# An antibody Fv against ribosomal protein uL23

The site posed a mixed chemical problem: hydrophobic side chains lay among charged ones and loop backbone, so a binder had to cover nonpolar surface without stranding polar groups. The target was large ribosomal subunit protein uL23, or possibly one domain of it, from unclassified Cryomorphaceae. All structures and binding effects here were computed, not measured.

Target sequence: MVMEQILIRPVLTEKATASAEGANRYTFVVDKKANKLQIKKAVENLYKVNVENVRTMIAPAKRIVRYTKAGVLEGRKPSLKKAVIEVRAGETIDIYANL

Starting Fv: VH: QVQLQESGPGLVKPSETLSLTCTVSGGSISGRGQYWGWIRQPPGKGLEWIGSIYSSGRTYYNPSLKSRVTISVDTSKNQFSLKMNSMTAADTAVYYCARHEIGVDPETGIPMSIGFTYWGQGTLVTVSS VL: QSALTQPPSVSGAPGQRVAISCTGSSANINENDDIHWYQQLPRTAPKLLIYGNDKRPSGVPDRFSGSQSGTSASLVITGLQPEDEADYFCQSHEFYKMYSVFGTGTKVTVL

Computed backbone of the complex, before any changes:
Amino acid sequence: MVMEQILIRPVLTEKATASAEGANRYTFVVDKKANKLQIKKAVENLYKVNVENVRTMIAPAKRIVRYTKAGVLEGRKPSLKKAVIEVRAGETIDIYANL
Amino acid sequence: QVQLQESGPGLVKPSETLSLTCTVSGGSISGRGQYWGWIRQPPGKGLEWIGSIYSSGRTYYNPSLKSRVTISVDTSKNQFSLKMNSMTAADTAVYYCARHEIGVDPETGIPMSIGFTYWGQGTLVTVSS
Amino acid sequence: QSALTQPPSVSGAPGQRVAISCTGSSANINENDDIHWYQQLPRTAPKLLIYGNDKRPSGVPDRFSGSQSGTSASLVITGLQPEDEADYFCQSHEFYKMYSVFGTGTKVTVL
């Protein structure tokens, strides 16, 4: 229904940033139930670009353990669905533009 | 260190327009990932977000107030402003300007809201005949 | 208009633990929102206390902690001290719409 609800967050890791600069590929956290067509439409509508390819993957949930002077702190990082988007040559995405 | 200071009249007559300005010092209003907001607090009550603006001029408003609120930015003066039409006694409140920041979780590389990290001291606006 | 629900007040003796809940309807909080907490001392501006559900800004004591589960969030204060007497507000934030909703506020009283 709402295209922005398909896209949750952009990913700004050093690896994702290098892919955007070198290969015109952008990585997003997306809704776990979203399929590739929904993701393509959401990106095209939000950024006004032409999406050539969508690849999806699941980053599994992680248990996070921290060692402190007071003891061991334990948390959980939930699983995430990510999408790698390739846009048409000559087009770019500005991840801070919410058009 | 970034500092925000509200300025404007403390008394507004019913039905008139409130006009407030926030002056930003110790940093640029044009920083990436930095959004400039207005929040109000009626005496003895909670906080209500009014709206925010990005340096490009893009605005975001509380739907319940949108019909009578205009927020603007003047990057050359390092200022952003609030206009609120049709003031009533119910609009009596302390008005704050604040900077909302978007940051990145260093572990994941995923952007996140940091919240309103810097606040002005607030200015009381009373709506009275 | 829309606000996140918090208890109006909580109290505890010095050294005790208090917890403040923050709940919303499905329209106001989801698992992907960022949840923040602010402390407001009397006659002062709010101060960011916890951001992104569970993270503490520099200078905030580790006796303050935050968590989120589903449409609920919680702020916990352990080792309660007299200076913790203040109002506490949660806030939800949806990333792409930049929409922010504050909670109704909780007064913490130190007995």
């Amino acid at each position: 229904m709402v295209m922005e609800q398909i896209l949750i967050r952009p990913v700004l890791t050093e690896k994702a940033t290098a892919s955007a600069e070198g290969a015109n590929r952008y990585t997003f956290v997306v809704d776990k139930k979203a399929n590739k067509l929904q993701i393509k439409k959401a990106v095209e509508n939000l950024y006004k670009v032409n999406v050539e390819n969508v690849r999806t993957m699941i980053a599994p949930a992680k248990r996070i353990v921290r060692y402190t002077k007071a003891g061991v702190l334990e948390g959980r990082k939930p699983s995430l669905k990510k999408a790698v988007i390739e846009v048409r040559a000559g087009e770019t995405i500005d991840i801070y533009a919410n058009l | 260190q970034v500092q925000l200071q509200e300025s404007g009249p403390g008394l507004v007559k019913p039905s008139e327009t409130l006009s407030l300005t926030c002056t930003v010092s110790g940093g640029s209003i044009s920083g990436r990932g930095q959004y400039w907001g207005w929040i109000r607090q009626p005496p003895g009550k909670g906080l209500e977000w009014i709206g925010s603006i990005y340096s490009s001029g893009r605005t975001y408003y509380n739907p319940s107030l949108k019909s009578r609120v205009t927020i603007s930015v003047d990057t050359s003066k390092n200022q952003f402003s609030l206009k609120m039409n049709s003031m009533t006694a119910a609009d009596t409140a302390v008005y704050y300007c604040a900077r909302h920041e978007i940051g990145v979780d260093p572990e994941t590389g995923i952007p996140m809201s940091i919240g309103f990290t810097y606040w002005g001291q607030g200015t009381l606006v009373t709506v009275s005949s | 208009q829309s606000a996140l629900t918090q208890p109006p007040s909580v109290s505890g003796a010095p050294g005790q633990r208090v917890a403040i809940s923050c709940t919303g309807s499905s329209a106001n909080i989801n698992e992907n929102d960022d949840i923040h907490w602010y402390q407001q001392l009397p006659r002062t501006a709010p101060k960011l206390l916890i951001y992104g559900n569970d993270k503490r800004p520099s200078g905030v004591p580790d006796r303050f902690s935050g968590s989120q589960s589903g449409t609920s969030a919680s702020l916990v204060i352990t080792g309660l001290q007299p200076e913790d007497e203040a109002d506490y507000f949660c806030q939800s934030h949806e990333f792409y719409k930049m929409y922010s909703v504050f909670g109704t506020g909780t007064k913490v009283t130190v007995l």

Numbering ran sequentially along each chain, not by an antibody scheme.

## Around target R9, L12 and D94

The first candidate substituted G to K at position 109 of VH, where glycine made a backbone hydrogen bond with target L12. Predicted affinity held level, and the parent sequence stayed. The lysine only grazed that leucine, apparently finding no partner for its charge.

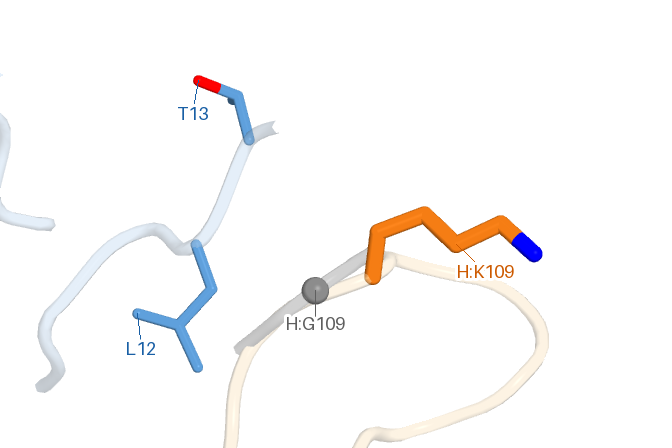
VH G to K at position 109 near target L12 and T13, with the old side chain gray, the new orange and the target blue. Dashes in these pictures mark polar contacts in a single prediction; the discussion ignores those that don't recur across predictions.

Next came R to I at position 32 of VH and D to N at position 34 of VL. The arginine had paired with target D94 and lain against target Y96; the aspartate had paired with target R9. Predicted affinity fell. No reliable binding geometry emerged, and although both substitutions removed a charge, neither could be singled out.

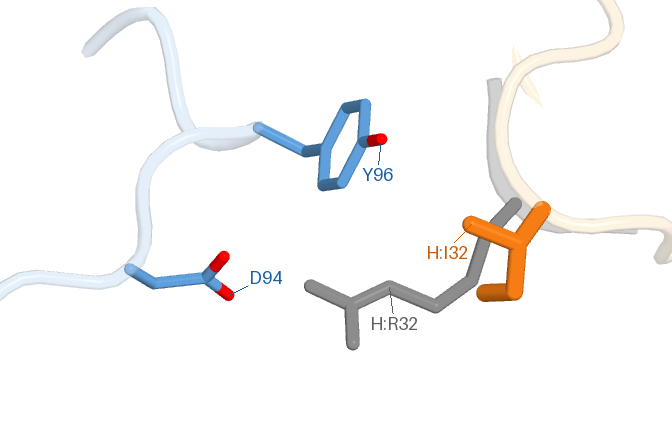
VH R to I at position 32, overlaid on the parent pose beside target D94 and Y96.

Another candidate combined R to K at position 32 of VH with D to N at position 34 and Y to S at position 96 of VL. Besides those two salt bridges, this involved a tyrosine that contacted target L7, I8, R9 and L46 and hydrogen-bonded to target N98. Again predicted affinity fell, and an uncertain pose left the cause open.

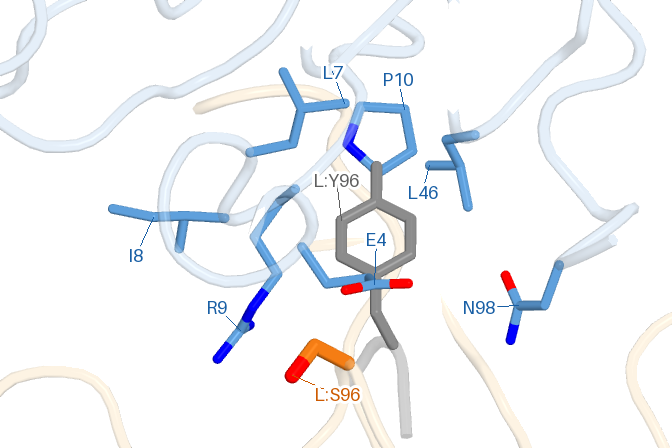
VL Y to S at position 96, overlaid on the parent pose among target L7, I8, R9, L46 and N98.

In VH, Y to F at position 35 and I to Y at position 102 replaced residues that skimmed target Y96. They accompanied F to Q at position 95 of VL, whose ring rested on target R9 and P10. Predicted affinity dropped, with no trustworthy pose to explain it. The parent sequence remained the starting Fv.

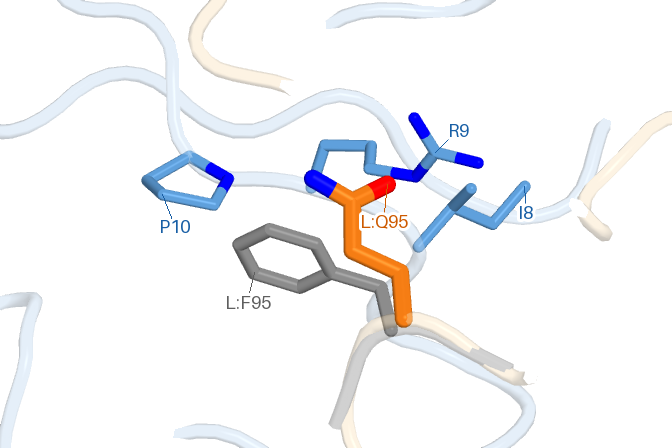
VL F to Q at position 95, overlaid on the parent pose near target I8, R9 and P10.

G to R at position 109 of VH revisited the glycine bonded to target L12. Predicted affinity was essentially unchanged, and the parent sequence was kept. Arginine made no persistent contact, suggesting that a long cation had little to reach here.

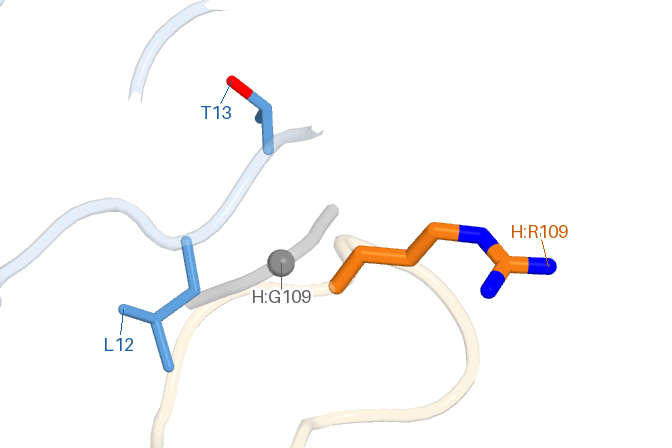
VH G to R at position 109 beside target L12 and T13.

## CDR3 loops and the target's termini

One candidate joined P to G at position 111 of VH with Y to S at position 96 and M to E at position 98 of VL. The proline had hydrogen-bonded to target R9 and covered target P10 and L12, the tyrosine had occupied the patch around target L7 and L46, and the methionine had brushed target N98. Predicted affinity rose sharply, making this the parent sequence.

The glycine kept the R9 bond and added a backbone pairing with target P10, plausibly because it has the amide hydrogen that proline lacks. The serine bonded to target Q5, while the glutamate made little contact. VH Y54 and Y60 gained hydrogen bonds to target D94 and N98, respectively. No substitution could take sole credit.

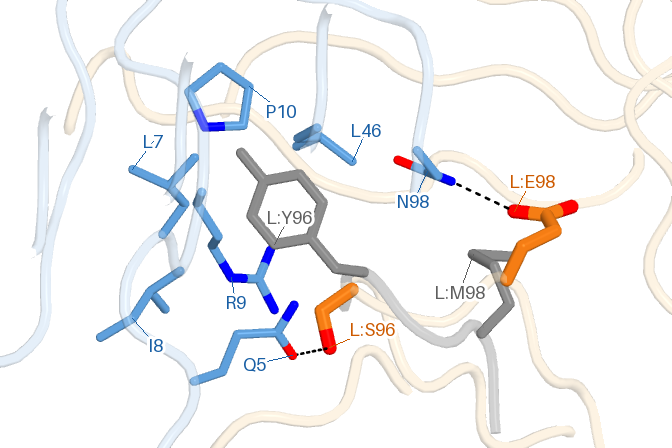
VL Y to S at position 96 and M to E at position 98 near target Q5, L7, R9, L46 and N98.

Y to Q at position 35 of VH was paired with D to E at position 34 of VL. The tyrosine now bonded to the backbone of target Y96 and N98, and the aspartate still held target R9. A steep fall in predicted affinity followed. Glutamate preserved the salt bridge, but glutamine bonded to target L99 instead, and the newly gained VH Y54 and Y60 bonds disappeared. Rearrangement around the target's tail may have been responsible.

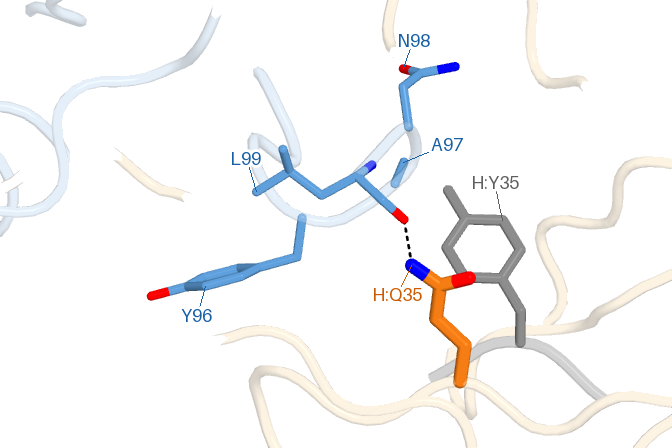
VH Y to Q at position 35 beside target Y96, A97, N98 and L99.

In VL, D to E at position 33 and F to Y at position 95 altered a marginal contact with target R9 and the ring covering target R9 and P10. Predicted affinity fell, so the parent sequence stood. The glutamate remained marginal, the tyrosine lost P10, and VH Y60 lost its bond to target N98. The added hydroxyl perhaps suited this nonpolar contact poorly.

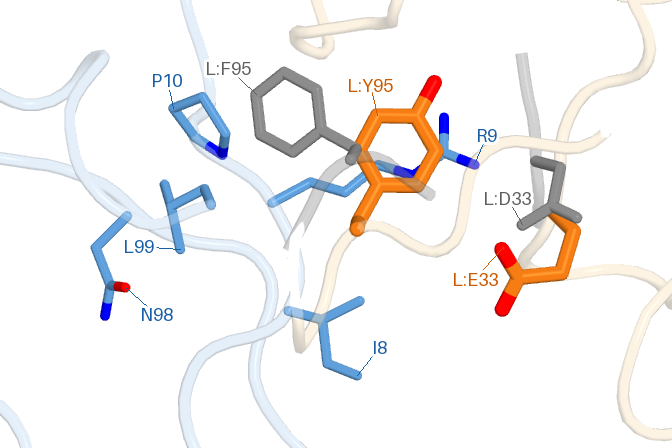
VL D to E at position 33 and F to Y at position 95 near target R9, P10 and L99.

S to Y at position 96 of VL restored the original residue in place of the serine bonded to target Q5. Predicted affinity rose, and this became the parent sequence. The tyrosine contacted target L7, I8, R9, F28, L46, N98 and L99 and paired with the N98 backbone. Its ring probably buried surface that serine could not, implying that the earlier gain came from the serine's companion substitutions.

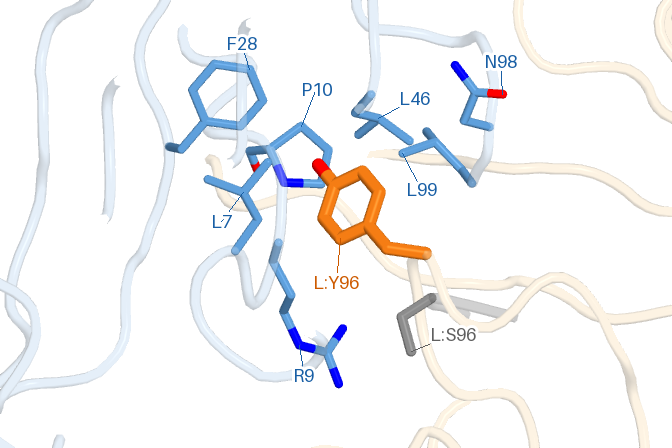
VL S to Y at position 96 among target L7, R9, F28, L46, N98 and L99.

R to Q at position 58 of VH replaced a hydrogen-bonding partner of target N98. Predicted affinity barely moved, and the substitution was not retained. Glutamine made only glancing contact, so the bond seemed dispensable.

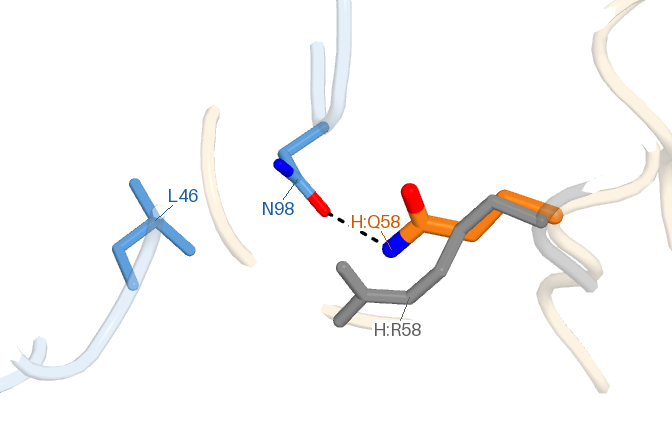
VH R to Q at position 58 near target L46 and N98.

F to I at position 95 of VL exchanged the ring lying on target R9, P10 and L99. Predicted affinity stayed about level, leaving the parent sequence in place. Isoleucine kept R9 and L99 and gained a backbone-mediated bond to target Q5, while VL Y96 took over P10 but lost its N98 bond. Aromaticity appeared unnecessary at position 95.

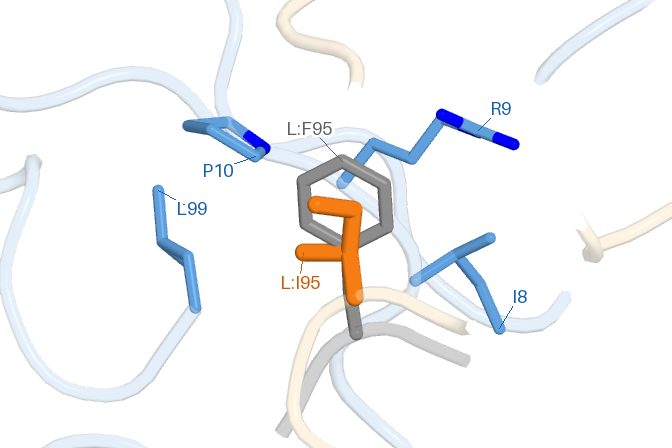
VL F to I at position 95 near target I8, R9, P10 and L99.

## The target's I8 to L12 segment and C-terminal tail

G to R at position 111 of VH came with D to F at position 34 and Y to F at position 96 of VL. The old residues supplied, respectively, hydrogen bonds to target R9 and P10, the R9 salt bridge, and broad hydrophobic packing. Predicted affinity fell heavily, and no dependable pose was found. Adding a cation near target R9 while removing an anion may have been unfavorable.

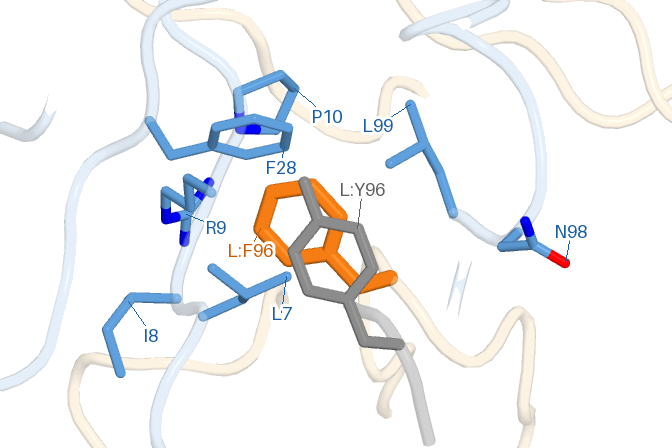
VL Y to F at position 96, overlaid on the parent pose among target L7, I8, R9, F28 and L99.

The same glycine and tyrosine were replaced through G to I at position 111 of VH and Y to E at position 96 of VL. Here too the fall in predicted affinity was large. Isoleucine kept both hydrogen bonds and added packing on target P10 and L12, whereas glutamate merely brushed target Q5. The likelier cause was exchanging the ring for a charge beside a hydrophobic patch.

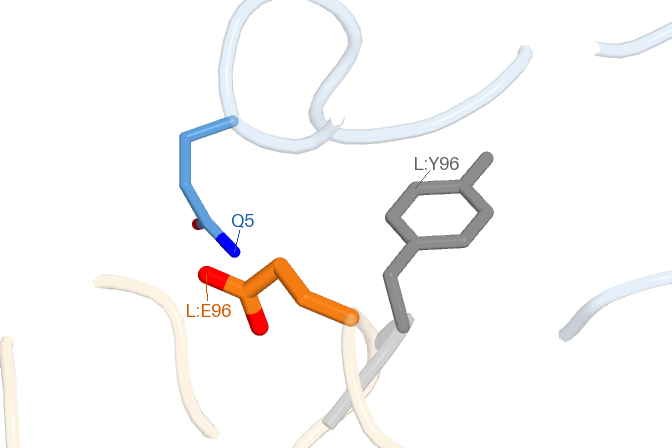
VL Y to E at position 96 near target Q5, with the earlier binder overlaid on the new pose.

D to S at position 34 of VL, made alone, replaced the salt-bridge partner of target R9. Predicted affinity was little changed, and the parent sequence stayed. Serine scarcely reached R9, and VH G111 lost its bond to it, while VL E94 and F95 gained contacts with target Q5. The bridge thus looked nonessential in this background.

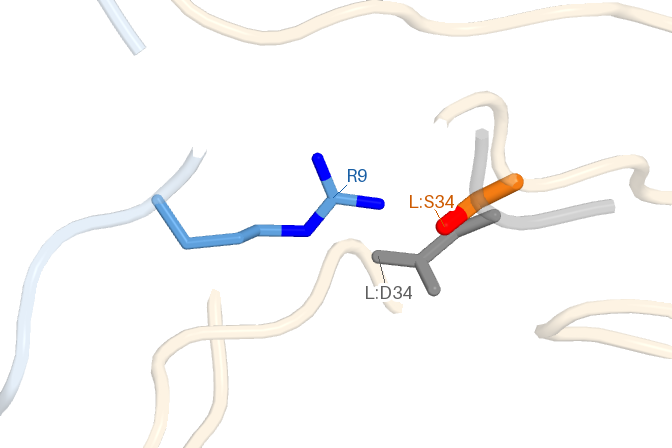
VL D to S at position 34 beside target R9.

Y to M at position 35 of VH accompanied N to Q at position 32 of VL. The tyrosine had bonded to the backbone of target Y96, N98 and L99; the asparagine had engaged target I8 and R9. Predicted affinity declined. Glutamine retained its contacts, but methionine held none steadily and VH Y54 left target D94, pointing tentatively to the missing tyrosine.

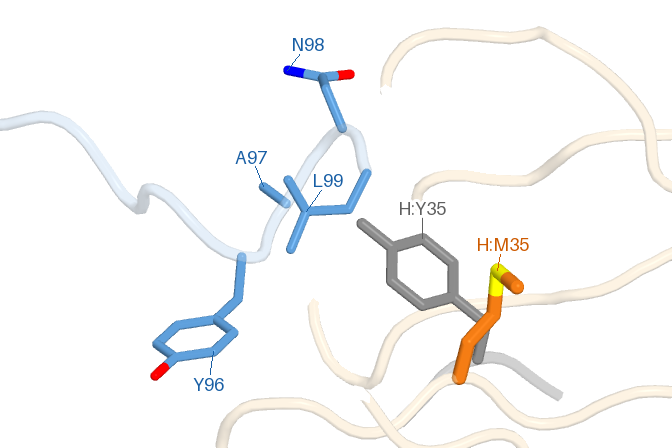
VH Y to M at position 35 beside target Y96, A97, N98 and L99.

I to L at position 110 of VH was combined with F to L at position 95 of VL. The isoleucine had rested on target R9 and V29, and the phenylalanine on target R9, P10 and L99. Predicted affinity rose, and both substitutions were kept. VH L110 additionally reached target V11, while VL L95 ceded target P10 to VL Y96, which lost its N98 bond. Better hydrophobic fit was plausible, though neither leucine was tested alone.

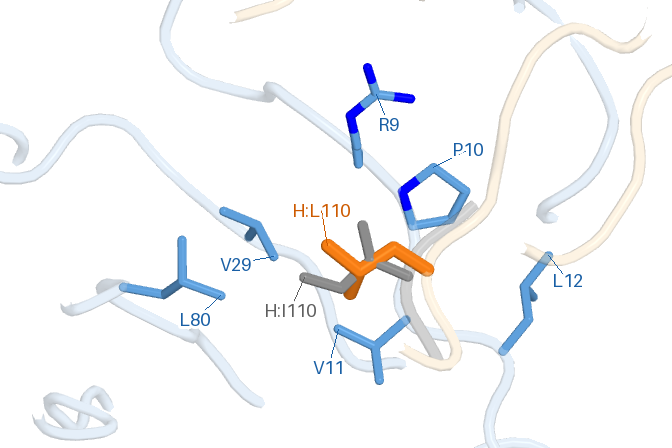
VH I to L at position 110 among target R9, P10, V11, L12, V29 and L80.

## The complete interface

That last candidate was the best overall, with a confidently modelled interface and predicted affinity far above the start. It carried VH L110 and G111 and VL L95 and E98.

Final Fv: VH: QVQLQESGPGLVKPSETLSLTCTVSGGSISGRGQYWGWIRQPPGKGLEWIGSIYSSGRTYYNPSLKSRVTISVDTSKNQFSLKMNSMTAADTAVYYCARHEIGVDPETGLGMSIGFTYWGQGTLVTVSS VL: QSALTQPPSVSGAPGQRVAISCTGSSANINENDDIHWYQQLPRTAPKLLIYGNDKRPSGVPDRFSGSQSGTSASLVITGLQPEDEADYFCQSHELYKEYSVFGTGTKVTVL

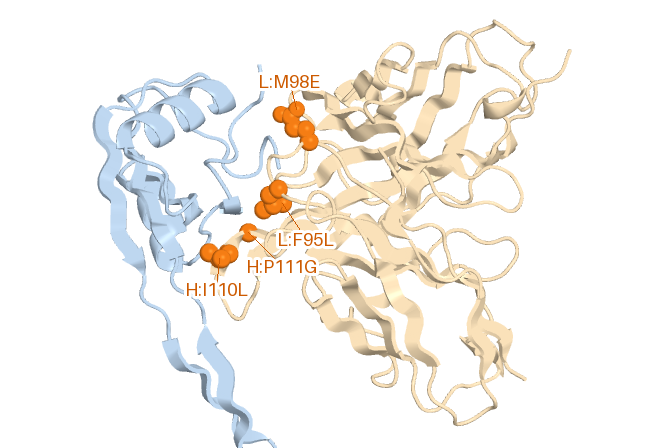
The whole final complex, with the target pale blue, the binder pale orange and side chains differing from the start as orange spheres.

The predictions favored tyrosine at VL 96, covering target L7, I8, F28 and L46, and backbone pairing from VH G109 and G111 to the target's P10 to T13 stretch. They favored leucines at VH 110 and VL 95 together, flanking target R9. Less directly, they supported VH Y35 for bonding to the tail backbone and VH R32 for pairing with target D94, since every replacement of either lowered predicted affinity, though always alongside other substitutions.

VH R58 and VL D34 appeared replaceable, and cations at VH 109 added nothing. The predictions argued against serine or glutamate in place of VL Y96 and, more tentatively, against polar groups at VL 95 or a cation at VH 111.